Scientist: The target is a GNAT family N-acetyltransferase from Bacteroidota: MYKTFETERLILKPTDLEDAEFILALLNTPKWLQFIGDRNVQNREDALHYIKTRILYQYERLGYGNYTVIRKEDGVKIGSCGLYDREGLEGIDIGFAFFPEYEGKGYGFEAASRILKAAIEDFSLKKIKAITNLENYASQKLLEKIGLVKVDKIKMHNDELFLFELSV

The starting design is a 64-residue minibinder: MSRRERIFLRLMERQAEKARRLAEEYRRRGGDPAFREKALEEFATIIELAYMNLHEYLFGRPPQ

A model of the two together, with the target as the first chain:
């Protein structure tokens, strides 16, 4: 139904209900809790509810959303990357999160570059944003590497965040 | 018809179409216990998304 994207090493597959265990694990990683925030997803049932209300809902309205990043070599789900209509931020933002054991291998850049290309070419977005914690240096570097530029510091729910943008 | 009304109707028609396809598939595969569990989850999802679409239409945002 929705497009799947590929890179040299990765499959970027629309997240669905079969990803519940993966979503449960990813959303409870230390970096997720630290930089993105606790979504109160504590078990499989919570993960299913999260997928329906945050992921499937957006897919039905927009045609894009969260992608499960699958490594071709072994079929392992290593993280997520996507385009989000986030409450409190006008427009569409790109985001990514990976399990710690898959960081530092270029997967984040590979996935995010491909999703950014899809945003422009497949989904006709004219501006892509990103928000990230002031202390999330790895995310800031990745955003710059794929071509976004830091343009502001904003507040969301009493948190200060950097705002990055790319205009086409 | 307004843009909001068009989006709402499109999304509701999609849920109705999913429900029709699910009912058709259930007639063929409803004897399989594994399929019955999957079908119940799919039906619940159809209803949940329909509710979210209605809430968005009425209040400008999904519930929560």
């Amino acid at each position: 139904m929705y497009k799947t994207f590929e890179t040299e090493r990765l499959i970027l597959k629309p997240t669905d209900l079969e990803d519940a265990e993966f979503i449960l694990a990813l959303l409870n990683t230390p970096k997720w809790l630290q930089f993105i925030g606790d979504r109160n997803v504590q078990n499989r049932e919570d993960a299913l509810h999260y997928i329906k209300t945050r992921i499937l809902y957006q897919y039905e309205r927009l045609g894009y959303g969260n992608y499960t990043v699958i490594r071709k070599e072994d079929g392992v789900k290593i993280g997520s990357c996507g385009l989000y209509d986030r409450e409190g931020l006008e427009g569409i933002d790109i985001g990514f999160a990976f399990f710690p054991e898959y960081e530092g291998k270029g997967y984040g850049f590979e996935a995010a570059s491909r999703i950014l290309k899809a945003a422009i070419e497949d989904f006709s977005l004219k501006k892509i944003k990103a928000i990230t914690n002031l202390e999330n240096y790895a995310s800031q570097k990745l955003l710059e590497k794929i071509g976004l530029v830091k343009v502001d510091k904003i507040k969301m729910h009493n948190d200060e965040l950097f705002l990055f943008e790319l205009s086409v | 018809m307004s843009r909001r009304e068009r989006i709402f109707l499109r999304l509701m028609e999609r849920q109705a179409e999913k429900a029709r396809r699910l009912a058709e598939e259930y007639r063929r595969r409803g004897g399989d216990p594994a399929f019955r569990e999957k079908a119940l989850e799919e039906f619940a999802t159809i209803i949940e998304l329909a509710y979210m679409n209605l809430h968005e239409y009425l209040f400008g945002r999904p519930p929560q």

How does it sit on the target?

Colleague: Every structure and binding outcome here is a computational prediction, with nothing measured. The binder uses two helices. On the second, Glu41 rests against target Leu17, Thr45 and Glu48 meet target Lys52, and Glu56 meets target Arg61. Binder Leu49 lies against target Leu56, Tyr57 and Glu60, and binder Met52 against target Thr53 and Tyr57. From the first helix, Leu11, Arg14, Gln15 and Lys18 gather around target Glu60, while Pro62, in a binder loop, leans on target Tyr57.

Scientist: With that design as the reference, is the E48M mutant predicted to bind more strongly?

Colleague: Yes, it appears to, and it becomes the reference. Binder Glu48 forms a salt bridge with target Lys52. Methionine gives that up and lies against target Thr53, while binder Glu56 gains contact with target Tyr57. A flexible nonpolar chain may suit the threonine's methyl group well enough to outweigh the lost charge pair.

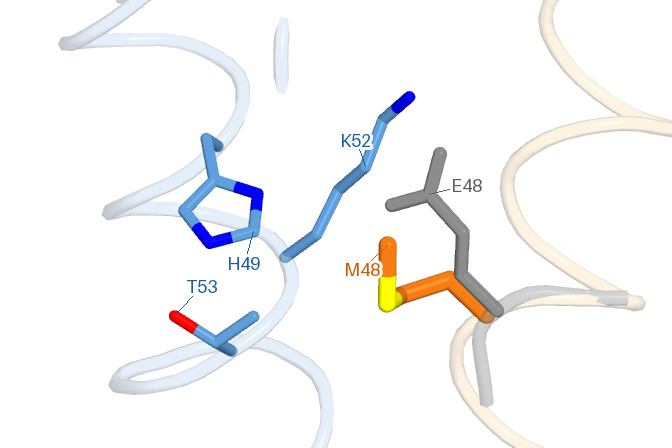
E48M beside target His49, Lys52 and Thr53, with the old side chain gray, the new one orange and target residues blue. Dashes in these pictures mark polar contacts in a single prediction; a bond that most other predictions lack is treated as absent in the text.

Scientist: How does T45A change binding?

Colleague: It erodes predicted binding, so Thr45 stays. Both side chains contact target Lys52. Elsewhere, binder Arg14 trades its hydrogen bond to the target's Glu60 backbone for one to Tyr2, now resting against Glu60, and binder Lys38 pairs with target Glu18. These shifts don't readily explain the decline.

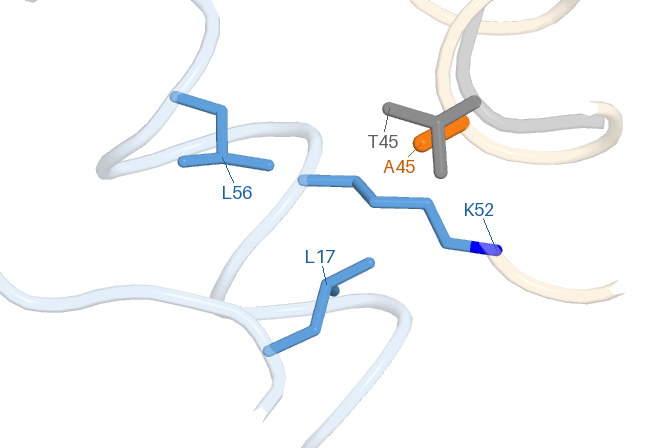
T45A with target Leu17, Lys52 and Leu56.

Scientist: With L49P, is binding tightened or loosened?

Colleague: Greatly loosened, by the look of the prediction. Binder Leu49 nestles against target Leu56, Tyr57 and Glu60, whereas the mutant cannot be placed reliably. Proline lacks both leucine's reach and the backbone hydrogen a helix needs, so it probably harms packing and helix together.

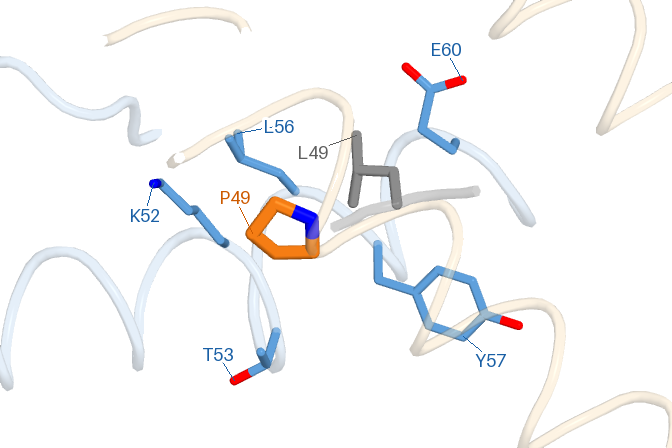
L49P laid onto the earlier design's pose, with target Lys52, Thr53, Leu56, Tyr57 and Glu60.

Scientist: If the E41D mutant were made, would it lose grip?

Colleague: Yes, its grip is expected to loosen, and Glu41 stays. In this reference, binder Glu41 forms a salt bridge with target Lys52. Aspartate, one carbon shorter, only grazes that lysine. The lost reach seems to matter here, even though binder Met48 gains contact with target His49.

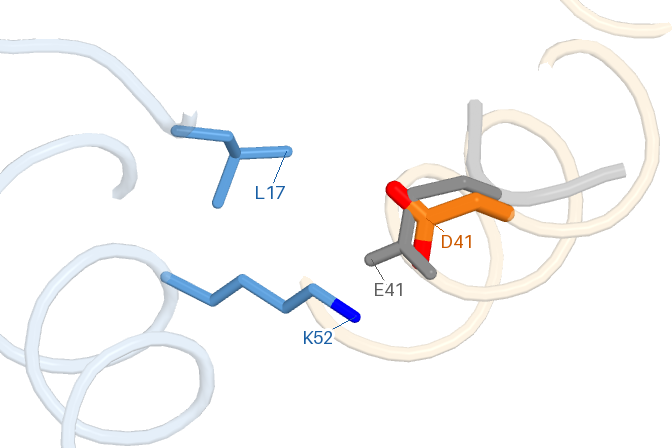
E41D with target Leu17 and Lys52.

Scientist: Is the mutant with R10Q and L49K predicted to bind more strongly?

Colleague: No, it appears to bind far more weakly, and neither substitution is kept. Arg10, on the binder's first helix, only brushes target Arg61, while Leu49 is central. No dependable pose emerges for the mutant. Putting a charge against target Leu56 and Tyr57 is the likelier problem, though the two substitutions aren't separated.

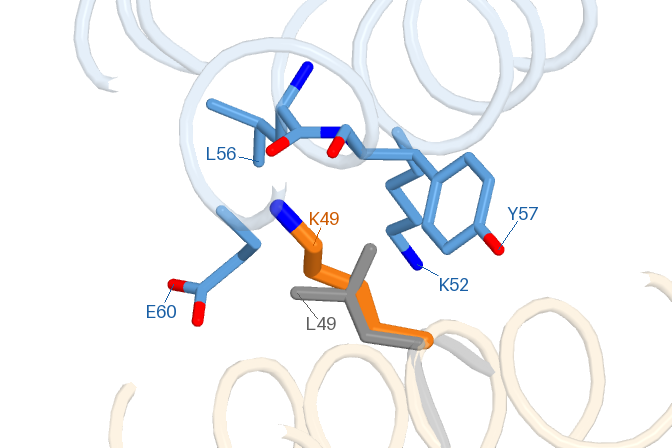
L49K laid onto the earlier design's pose, with target Lys52, Leu56, Tyr57 and Glu60.

Scientist: What do L49D and E56H together do to binding?

Colleague: They erode it severely in the prediction, so the reference stands. The mutant's placement is too uncertain to read contacts from. Aspartate would bring a negative charge to a nonpolar patch beside target Glu60, and histidine replaces a glutamate that hydrogen-bonds to target Tyr57. Either could contribute.

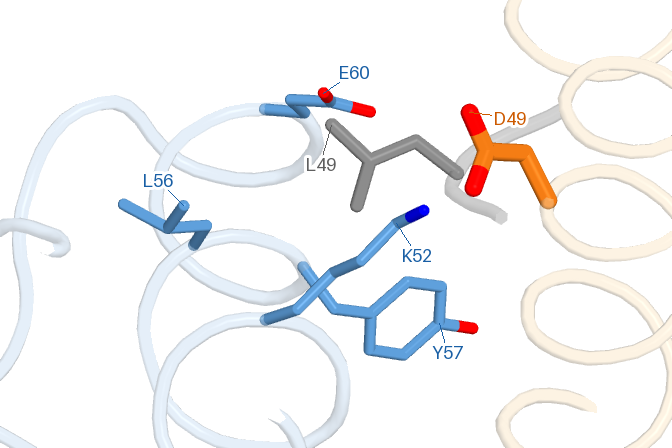
L49D with target Lys52, Leu56, Tyr57 and Glu60.

Scientist: With A44S and N53F, is binding tightened or loosened?

Colleague: Tightened, as modelled, and both enter the reference. On the binder's second helix, residue 44 skims target Lys52 either way. Binder Asn53 hardly reaches target Tyr57, but phenylalanine lies against the target's Tyr57, Glu60 and Arg61, while binder Glu56 stops packing against that tyrosine. The ring's broad surface plausibly explains the gain, although serine may share the credit.

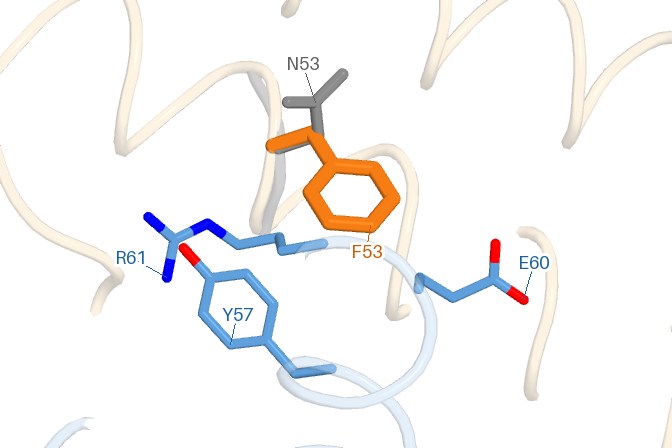
N53F with target Tyr57, Glu60 and Arg61.

Scientist: Would a mutant carrying K18R and F53D lose grip?

Colleague: Yes, its predicted grip loosens, and both are dropped. Binder Lys18 pairs with target Glu60, whereas arginine finds no lasting partner. Asp53 replaces the ring's packing with a salt bridge to target Arg61, but sits near the like-charged Glu60. Binder Arg14 also loses its bridge to Glu60, and binder Glu56 its hydrogen bond to target Tyr57. Lost packing, lost pairing and repulsion may all count.

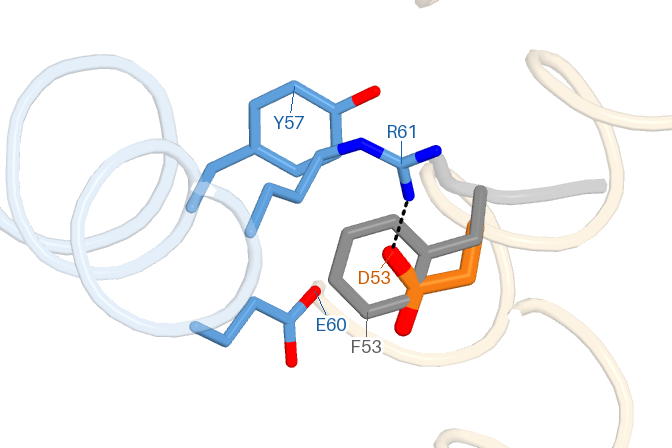
F53D with target Tyr57, Glu60 and Arg61.

Scientist: Is the L49M mutant predicted to bind more strongly?

Colleague: No, it appears weaker, so leucine remains. Methionine keeps contact with target Tyr57 and reaches target Lys52, but lets go of the target's Leu56 and Glu60. Being nonpolar seems insufficient here; leucine's branched shape probably fits better.

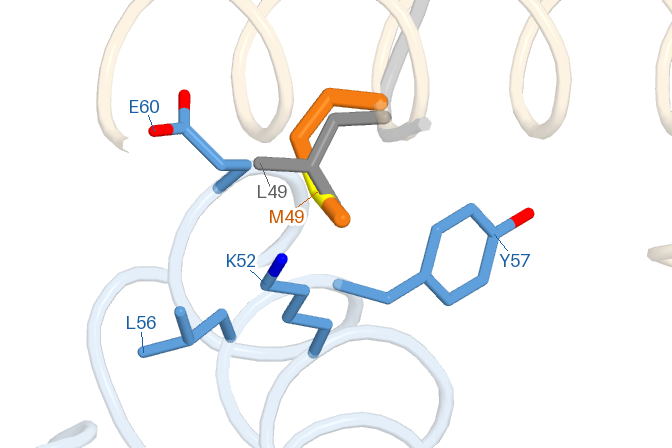
L49M with target Lys52, Leu56, Tyr57 and Glu60.

Scientist: How does E56F change binding?

Colleague: It sharply erodes predicted binding and is set aside. Binder Glu56 hydrogen-bonds to target Tyr57 and forms a salt bridge with target Arg61. Phenylalanine can do neither and scarcely meets the tyrosine, which suggests this spot needs a polar partner.

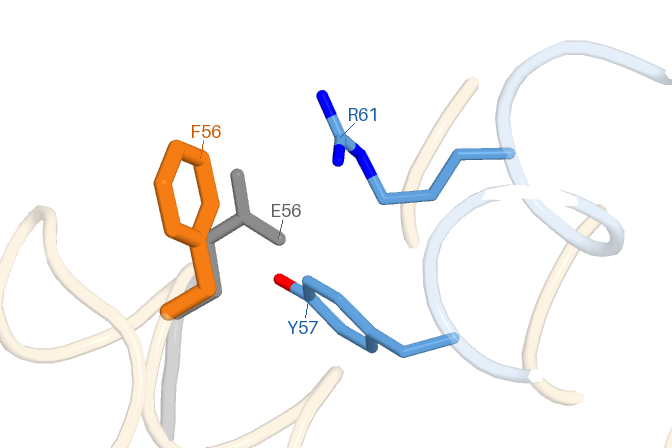
E56F with target Tyr57 and Arg61.

Scientist: Do M52Y and P62I tighten binding or loosen it?

Colleague: They loosen it in the model, so neither is kept. Binder Tyr52 preserves methionine's contacts with target Thr53 and Tyr57 and adds a hydrogen bond to target His49. Ile62, like proline, rests on target Tyr57. However, binder Glu56 loses both its hydrogen bond and its salt bridge. That indirect cost may outweigh the new bond, and either substitution could cause it.

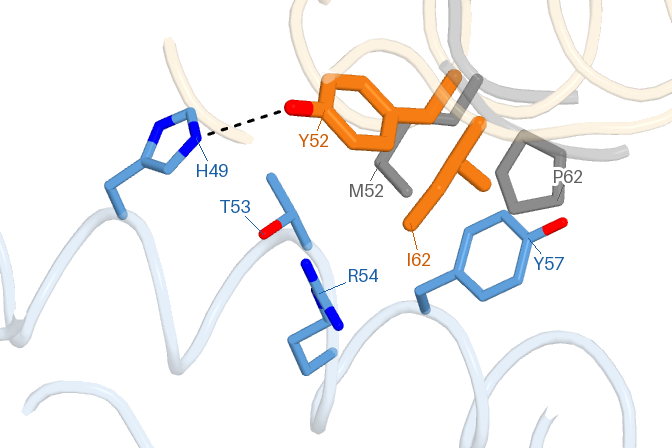
M52Y and P62I with target His49, Thr53, Arg54 and Tyr57.

Scientist: If the I7E mutant were made, would it lose grip?

Colleague: No, its grip is predicted to tighten, making it the reference. Ile7, on the binder's first helix, has no consistent target contact, and glutamate just grazes target Arg61. The opposite charges may help, but binder Glu56 loses its own bridge to that arginine, so the contacts leave the gain largely unexplained.

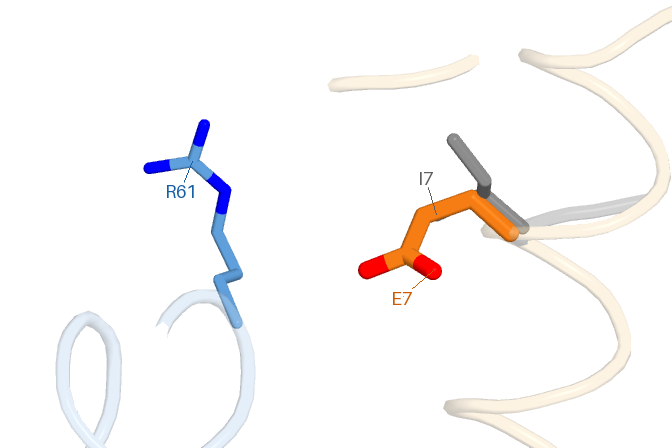
I7E with target Arg61.

Scientist: Is the T45D mutant predicted to bind more strongly?

Colleague: No, it appears to bind more weakly, and the reference holds. Aspartate retains threonine's contact with target Lys52 and adds a salt bridge to it, while binder Met48 loses contact with target His49. Aspartate is poor at forming helices and costly to pull from water, which might outweigh the bridge.

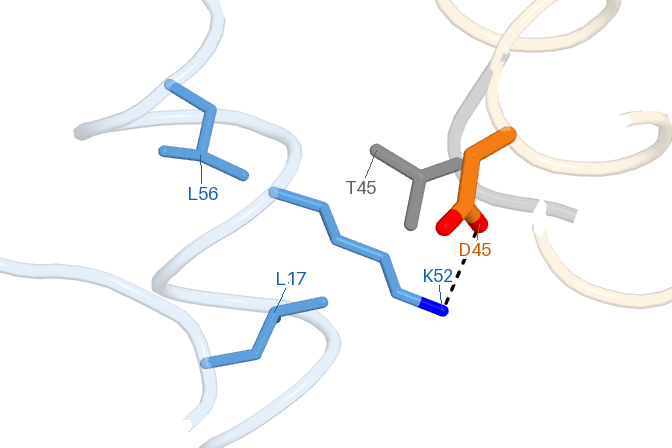
T45D with target Leu17, Lys52 and Leu56.

Scientist: How does T45A change binding in the present reference?

Colleague: It boosts predicted binding and is carried forward. Alanine still lies against target Lys52. Binder Met48 loses target His49, but binder Arg14 gains packing against target Glu60, binder Glu41 meets target Leu48, and binder Glu56 regains its bridge to target Arg61. The same substitution is unfavorable before A44S, N53F and I7E, so any benefit of a smaller side chain apparently depends on its surroundings.

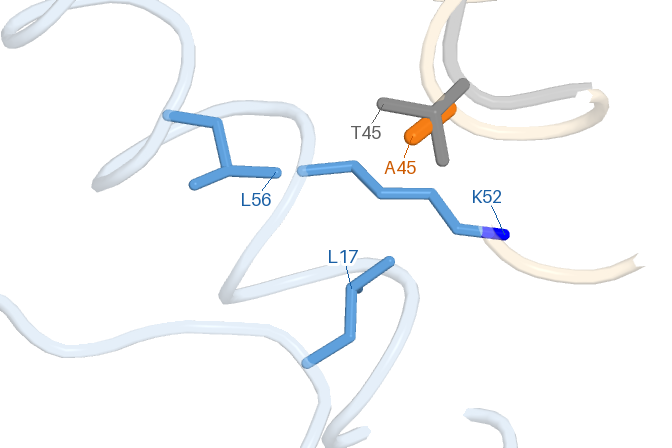
T45A with target Leu17, Lys52 and Leu56.

Scientist: And with E41D now, is binding tightened or loosened?

Colleague: Seemingly neither, by the prediction, so Glu41 stays. Aspartate gives up glutamate's contact with target Leu48 and bridge to target Lys52, pairing with target Arg44 instead, while binder Met48 settles against Lys52. The replacement bridge may explain why shortening is tolerated this time.

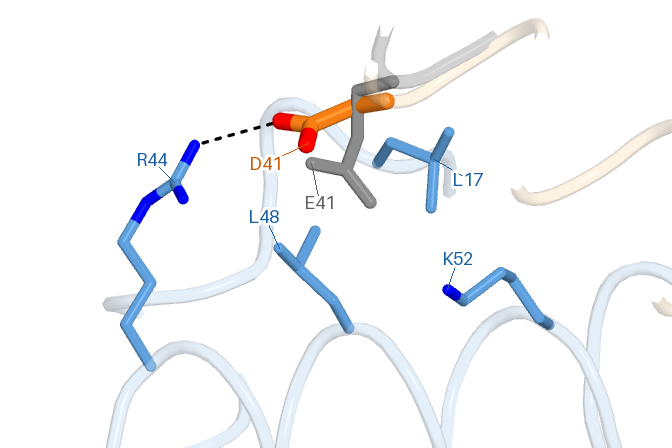
E41D with target Leu17, Arg44, Leu48 and Lys52.

Scientist: Would a mutant with E7L and M52S lose grip?

Colleague: Yes, its computed grip loosens greatly, and neither is kept. Binder residue 7 only brushes target Arg61 either way. Ser52 keeps methionine's contact with target Tyr57 but loses target Thr53. Binder Arg14 stops packing against target Glu60, though binder Met48 gains target His49 and Lys52. Losing methionine's nonpolar bulk is a plausible cause, but removing the favorable Glu7 may also matter.

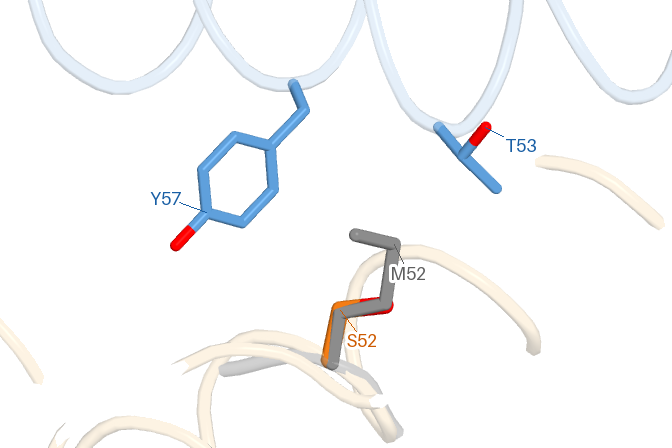
M52S with target Thr53 and Tyr57.

Scientist: Is the Y57F mutant predicted to bind more strongly?

Colleague: No, it appears comparable, and the reference is unchanged. This is the binder's own Tyr57, on its second helix. Neither ring makes sustained contact with the target, so the hydroxyl probably adds little.

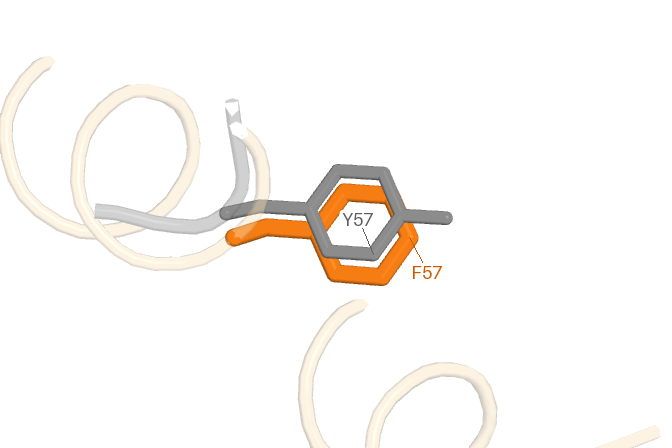
Y57F on the binder, with no target residue near enough to be drawn.

Scientist: What does R14N do to binding?

Colleague: It leaves predicted binding about as is, and Arg14 stays. The binder's arginine hydrogen-bonds to target Tyr2 and both lies against and pairs with target Glu60. Asparagine hardly reaches Glu60, while binder Lys18 gains contact with target Met1. The contacts don't fully explain so little change, though the other binder residues around Glu60 may suffice.

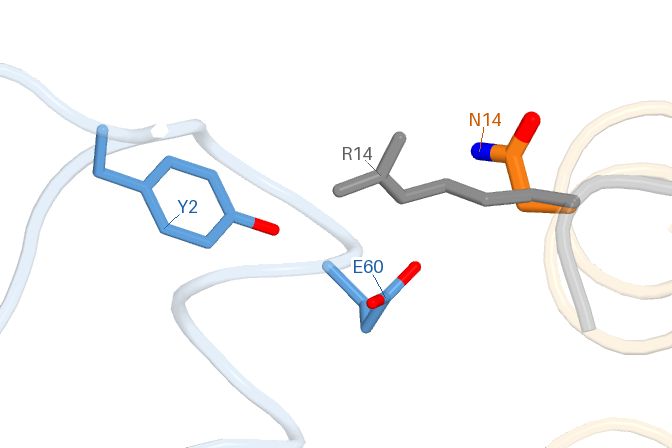
R14N with target Tyr2 and Glu60.

Scientist: Which design comes out best overall?

Colleague: The one carrying I7E, A44S, T45A, E48M and N53F: MSRREREFLRLMERQAEKARRLAEEYRRRGGDPAFREKALEEFSAIIMLAYMFLHEYLFGRPPQ

It is predicted to bind far better than the starting design, and its interface is modelled with confidence.

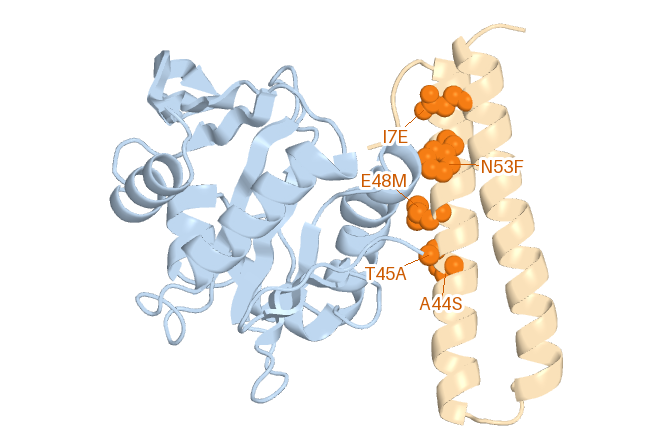
The whole final complex, with the target pale blue, the binder pale orange and side chains that differ from the start as orange spheres.

Scientist: So what does this target want from a binder?

Colleague: The predictions favor a nonpolar face against the target's Thr53, Leu56 and Tyr57, built from binder Met48, Leu49, Met52 and Phe53. Leucine at 49 beats every alternative tried, while the evidence for 52 and 53 comes from paired substitutions.

Around that face, they favor polar partners. Binder Glu56 engages target Tyr57 and Arg61, with binder Glu7 near the arginine. Binder Glu41 and Ser44 bond to target Lys52, and binder Lys38 pairs with target Glu18. Binder Arg14, Gln15 and Lys18 surround target Glu60, although Arg14 appears replaceable. Alanine at binder position 45 is favored only with the other substitutions in place.

On the binder, they argue against proline or a charge at 49, phenylalanine at 56, aspartate at 45 and, less certainly, serine at 52 or an acid at 53. An added salt bridge or hydrogen bond does not ensure better predicted binding, particularly when neighboring contacts are lost along the way.